# Redesigning a minibinder for a Corynebacterium DNA binding domain

The target was an excisionase family DNA binding domain from Corynebacterium.

Target sequence: MKDLQNGGATRDTSPAEEALLRLNSVLEAKDSPAPVDIFVQGTEQIIAIPREIAETLQKVLAIEAAGKSVRVVPEESEFTTQQAADFLNVSRPHVVKLIDEGSLPGYKVGSHRRVSLADLQKYKNERDASQCRAVAELTALSEDLELY

Starting binder: HIDFTTPPGRKIRRRMLKDLIRKNKALIKLVERTMKEFREEDGMINPIYDKQLKDLHARDKKRVARLKGEL

All structures and binding changes described here were computed predictions, not laboratory observations.

## The paired helices

The L56E mutant was predicted to come out behind the starting design. On the binder's second helix, Leu56 had rested against target Leu138 and Thr139. Glutamate instead hydrogen-bonded to target Ser142, while binder Arg59 lost its bond to that serine and Arg63 its bond to the serine's backbone. A charge probably suited this partly nonpolar patch poorly.

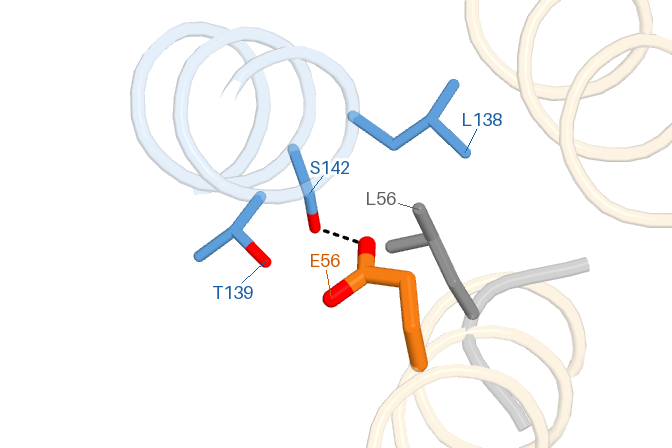
L56E beside target Leu138, Thr139 and Ser142, with the old side chain gray, the new one orange and target residues blue. The close-ups each come from a single predicted structure, whose polar contacts are dashed; the text counts only contacts that most of the models share.

In the model, L30Y left the binder about as good at binding as before. On the first helix, tyrosine kept leucine's contact with target Leu138 and also reached Leu141. The wider reach brought no clear benefit, so leucine stayed.

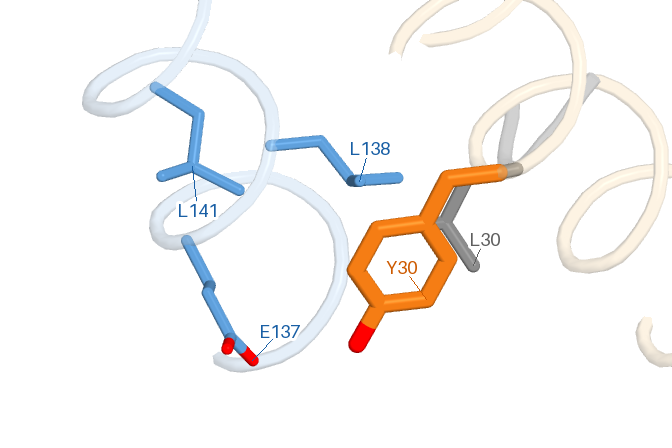
L30Y with target Glu137, Leu138 and Leu141.

With F38Y+R63A in place, the binder was predicted to underperform the starting design. Binder Tyr38 still touched target Gln131 but lost Ala134. Ala63 gave up arginine's hydrogen bonds to target Ser142, contact with Leu145 and salt bridge to Glu146, although binder Arg59 picked up a bridge to that glutamate. Losing the arginine was a plausible cause, but neither substitution was tried alone.

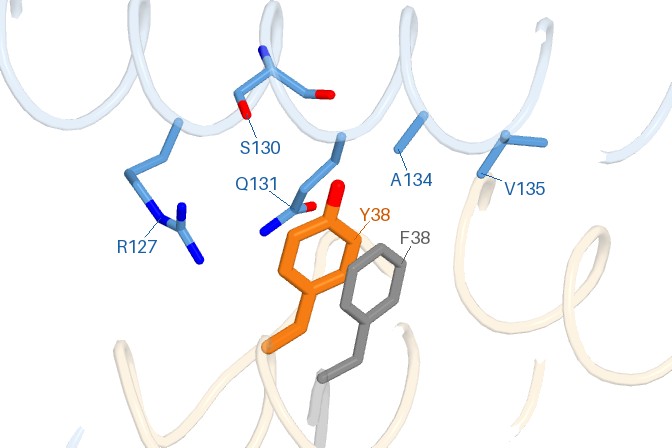
F38Y near target Gln131, Ala134 and Val135.

## Around the connecting loop

The I45Q+Y49D mutant lost predicted affinity. In the binder's loop, Ile45 had only grazed target Gln131, and glutamine found no lasting partner. On the second helix, Asp49 touched target Val135 in place of tyrosine's Asp128, Gln131 and Cys132, and binder Asn46 lost its backbone hydrogen bond to Gln131. A short acid may have been a poor replacement for a ring lying beside the target's own aspartate.

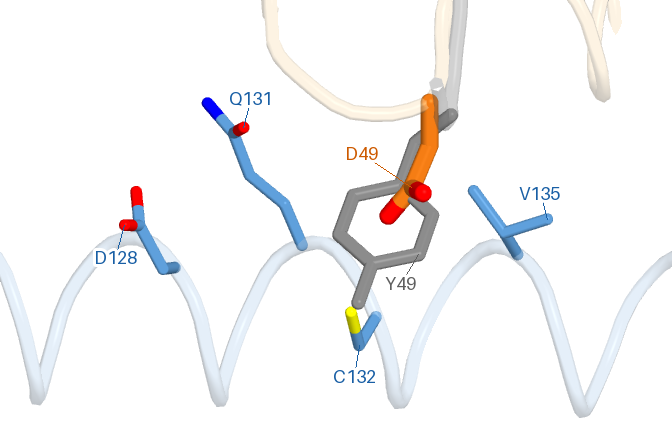
Y49D with target Asp128, Gln131, Cys132 and Val135.

Computed binding by M44D surpassed that of the starting design. The loop's methionine had nestled among target Val90, His94, Tyr123 and Arg127. Aspartate hydrogen-bonded to target Asn89 instead, keeping the backbone bond to Gln131 but not the one to Arg127. The new polar contact may have helped seat the loop, and this became the best design so far.

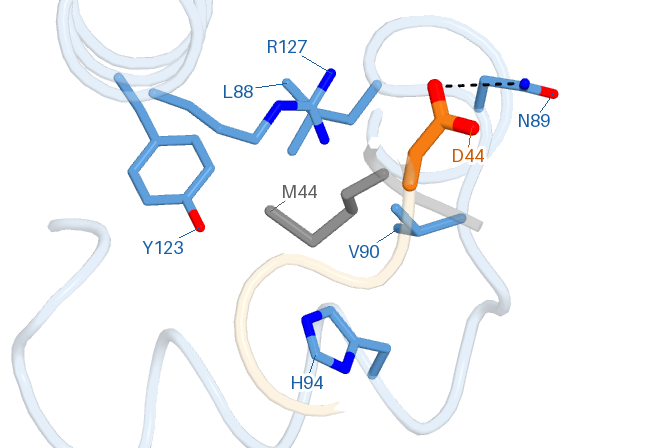
M44D among target Asn89, Val90, His94, Tyr123 and Arg127.

## Along the helical face

Set against the best design so far, N24D was a roughly equivalent binder in the prediction. Aspartate lay against target Leu145, as the similarly shaped asparagine had. Binder Arg59 gained a salt bridge to target Glu143, while binder Arg66 lost its bridge to Glu146 and Leu27 its contact with Leu145. These shifts may have cancelled out, and Asn24 stayed.

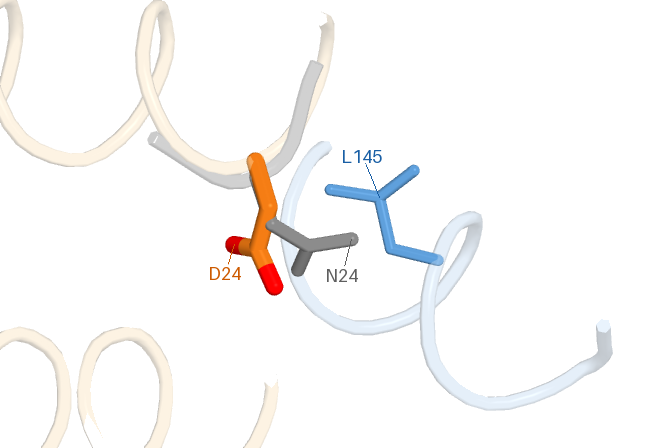
N24D beside target Leu145.

T34L was expected to come out about level with the best design so far. The larger, nonpolar leucine added target Ala134 and Val135 to threonine's contact with Leu138. However, binder Asp42 lost backbone hydrogen bonds to target His94 and Arg127, possibly offsetting the gain. The substitution was not kept.

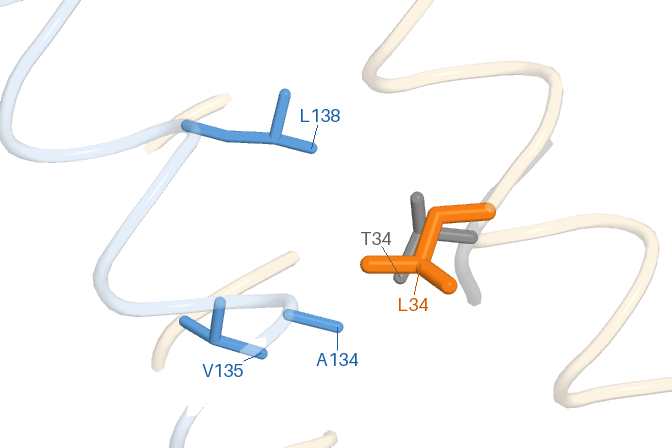
T34L with target Ala134, Val135 and Leu138.

In the model, R63Y left the binder far worse at binding. Arg63 had hydrogen-bonded to the side chain and backbone of target Ser142 and formed a salt bridge with Glu146. Tyrosine merely leaned on target Ser142 and Leu147, and the binder sat differently on the target. The lost polar network had probably helped hold the second helix in place.

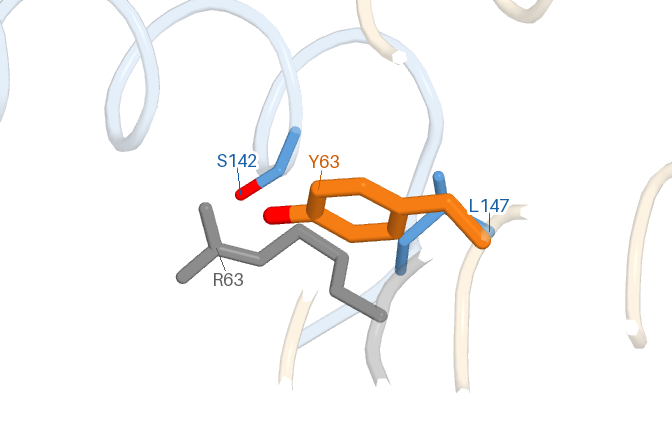
R63Y near target Ser142 and Leu147, with the old binder overlaid on the new pose.

## The surface around target Gln131

With F38M in place, the binder was predicted to outbind the best design so far. Late in the first helix, methionine kept phenylalanine's contact with target Gln131 and dropped Ala134, while binder Tyr49 gained contact with target Asp128. A flexible chain may have fitted here more easily than a rigid ring. F38M was carried forward alongside M44D.

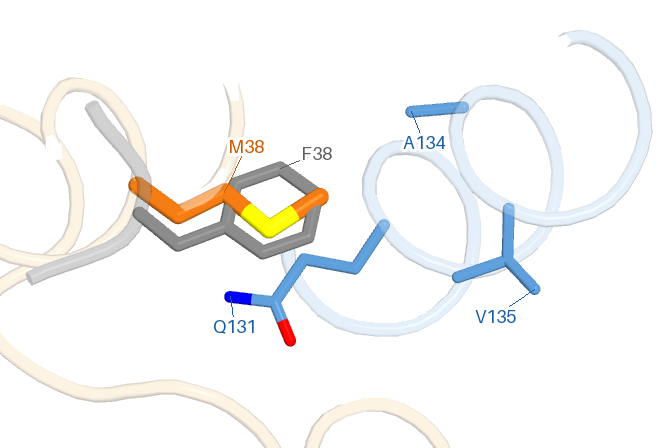
F38M with target Gln131, Ala134 and Val135.

The M38L mutant roughly kept its predicted affinity. Leucine met target Gln131 just as methionine had, suggesting that a medium-sized aliphatic chain sufficed and the sulfur was dispensable. Met38 remained.

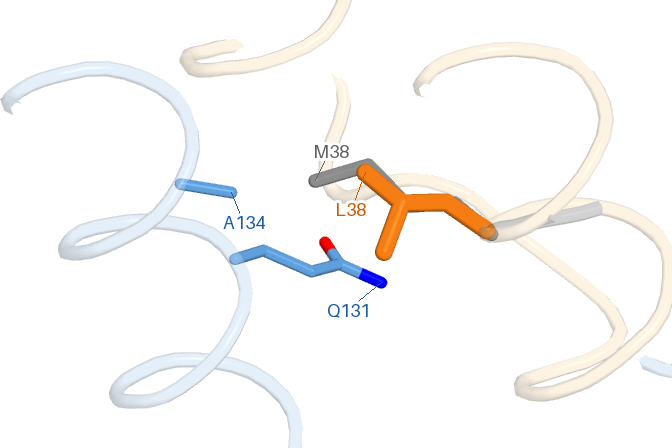
M38L beside target Gln131 and Ala134.

Modelled binding by L20E+Y49M resembled that of the best design so far. Binder Glu20 gave up leucine's contact with target Tyr148 and only brushed Leu145. Met49 still covered target Gln131, Cys132 and Val135, leaving Asp128 to binder Asn46. Methionine seemed to supply much of tyrosine's packing, but neither substitution was kept.

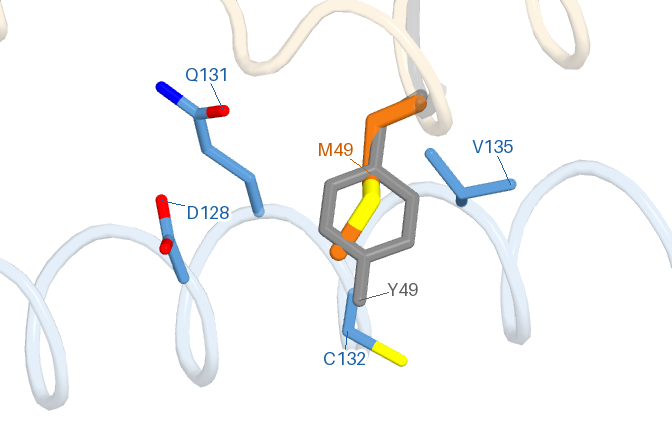
Y49M with target Asp128, Gln131, Cys132 and Val135.

Set against the best design so far, D44M+L53F was a stronger predicted binder. The restored Met44 traded the hydrogen bond to target Asn89 for packing against Asn89, Val90 and Arg127, and kept its backbone bond to Gln131. On the second helix, Phe53 spanned target Ala134, Val135 and Leu138, where leucine had reached only Val135. Fuller coverage of this hydrophobic patch was a plausible explanation, although L53F was never tried alone. Both substitutions were carried forward.

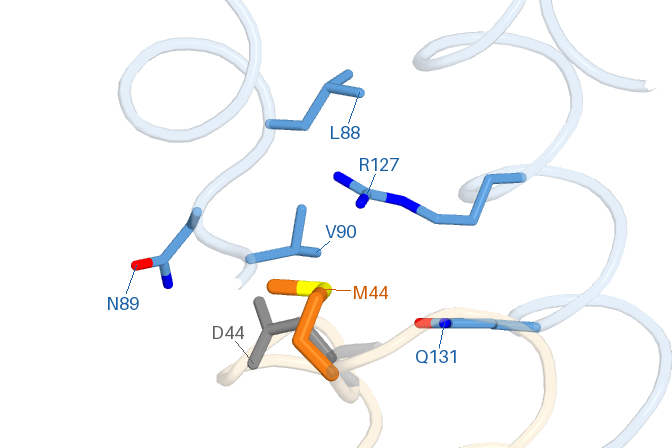
D44M among target Asn89, Val90, Arg127 and Gln131.

## The ends of the second helix

L30Y+R63K was predicted to finish about even with the best design so far. Binder Tyr30 stayed on target Leu138, and Lys63 reproduced arginine's hydrogen bonds to target Ser142 and salt bridge to Glu146. Unlike alanine or tyrosine, lysine offered a long chain with a positive tip, probably the features that mattered here. The pair was not adopted.

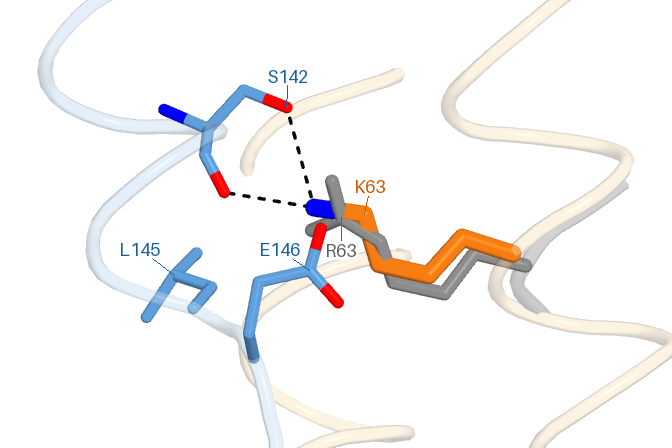
R63K near target Ser142, Leu145 and Glu146.

In the model, Y49F left binding essentially unchanged. Phenylalanine lay across target Asp128, Gln131 and Cys132 as tyrosine had, and binder Asn46 gained a hydrogen bond to Asp128. The hydroxyl apparently contributed little, though Tyr49 stayed.

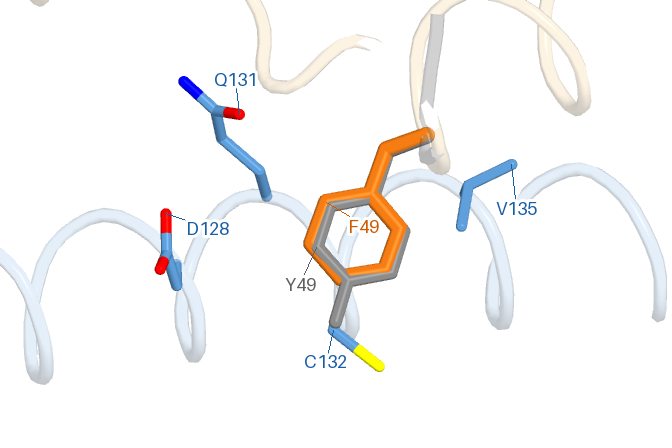
Y49F with target Asp128, Gln131, Cys132 and Val135.

## The turn and the middle of the second helix

With D42L+L56V in place, the binder was expected to fall short of the best design so far. At the end of the first helix, Leu42 kept the backbone bond to target His94 but could not make aspartate's hydrogen bond to Gln131. The shorter Val56 touched target Thr139 but no longer reached Leu138. Either loss could have been responsible.

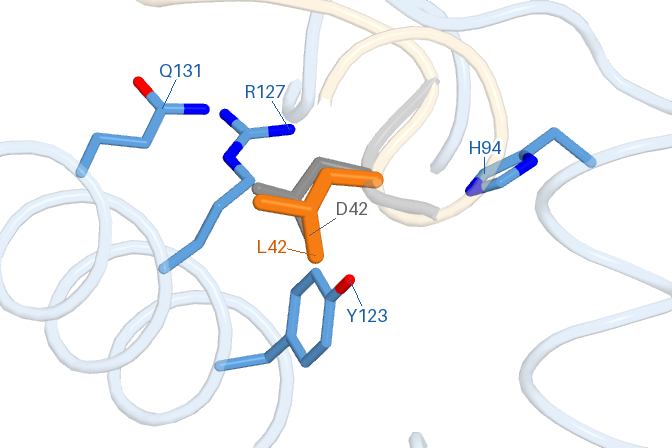
D42L among target His94, Tyr123, Arg127 and Gln131.

The D42N+G43Q mutant lost computed affinity. Binder Asn42 stayed against target Arg127 but lost the hydrogen bonds to His94 and Gln131. Gln43 touched target Val90 and His94 and bonded to Ser91, giving up glycine's backbone bond to His94. Binder Glu40 also let go of target Lys97, and Met44 of Asn89 and Val90. Together, the substitutions seemed to unseat the turn.

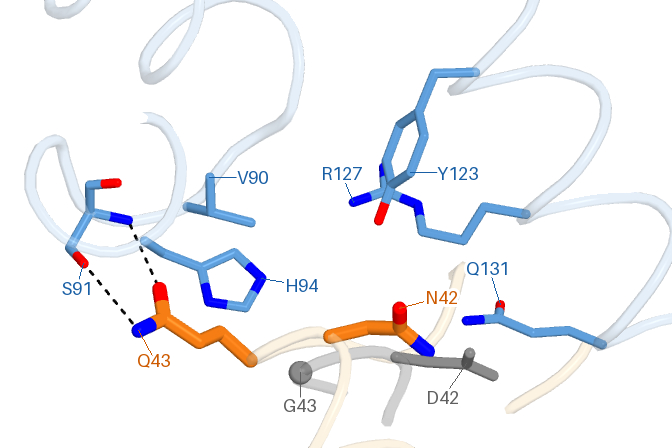
D42N+G43Q near target Val90, Ser91, His94, Arg127 and Gln131.

Predicted binding by L56M was close to that of the best design so far. Unlike glutamate or valine, methionine kept contact with target Leu138 as well as Thr139. It also touched target Ser142, though binder Arg59 lost its hydrogen bond there. A nonpolar chain with enough reach seemed sufficient, and Leu56 was retained.

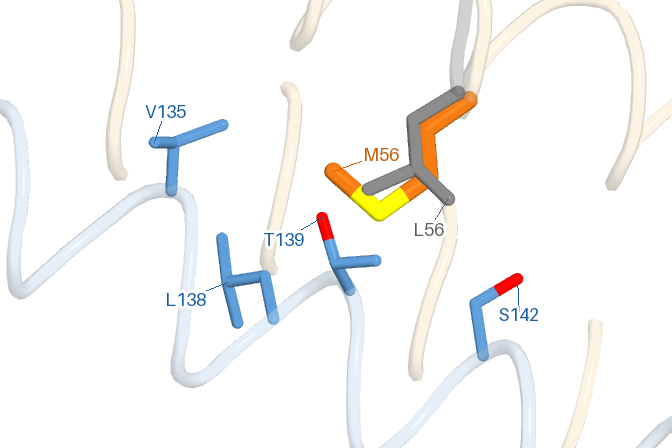
L56M with target Val135, Leu138, Thr139 and Ser142.

Compared with the best design so far, N46E was modelled as a roughly equivalent binder. The loop's glutamate kept the backbone bond to target Gln131 and added a salt bridge to Arg127, while binder Tyr49 gained a hydrogen bond to target Asp128. The contacts did not explain the lack of improvement, and Asn46 stayed.

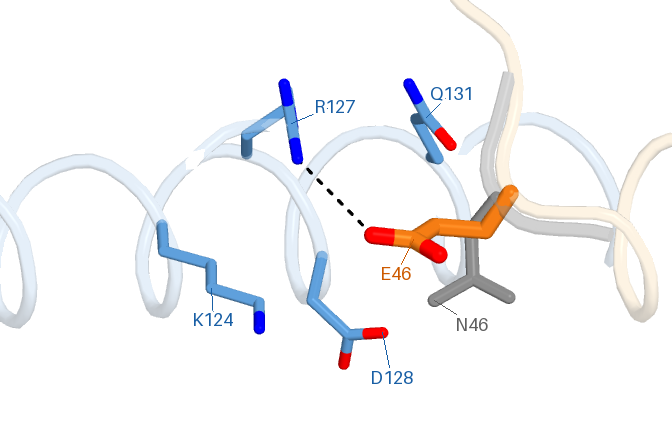
N46E near target Lys124, Arg127, Asp128 and Gln131.

## The whole interface

The best design overall came from the D44M+L53F mutant. Because position 44 had returned to methionine, it differed from the start only by F38M+L53F, yet it was predicted to bind far better, with a confidently modelled interface.

Final binder: HIDFTTPPGRKIRRRMLKDLIRKNKALIKLVERTMKEMREEDGMINPIYDKQFKDLHARDKKRVARLKGEL

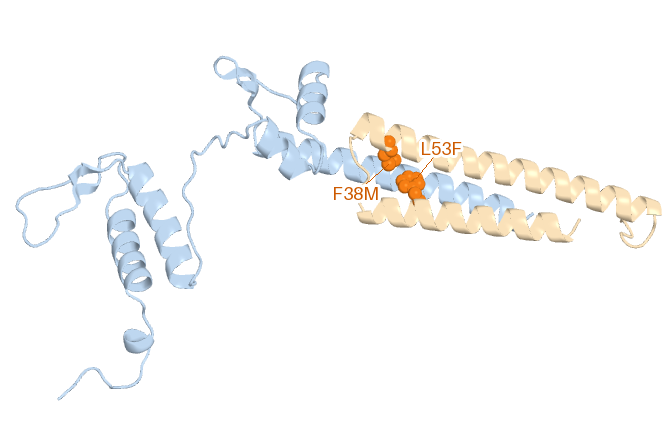
The final complex, with the target pale blue, the binder pale orange and the side chains changed by F38M+L53F as orange spheres.

The predictions favored nonpolar coverage of the target's helical stripe from Ala134 to Leu145, supplied by binder residues including Leu27, Leu30, Val31, Phe53 and Leu56. Position 56 did best with leucine or methionine, which reached target Leu138. Near target Gln131, methionine or leucine suited binder position 38, and a large uncharged side chain suited 49. Extra bulk at 30 or 34 added little.

Polar contacts flanked that stripe. At one end, the predictions favored arginine or lysine at binder position 63, facing target Ser142 and Glu146. At the other, they favored keeping the binder's Asp42 and Gly43, with backbone bonds from the turn to target His94 and Gln131, while position 44 could hold aspartate or methionine. The changes to avoid were removing the positive charge at 63, placing an acid at 56 and, judging only from paired substitutions, shortening 56, putting aspartate at 49 or disturbing the turn at 42 and 43.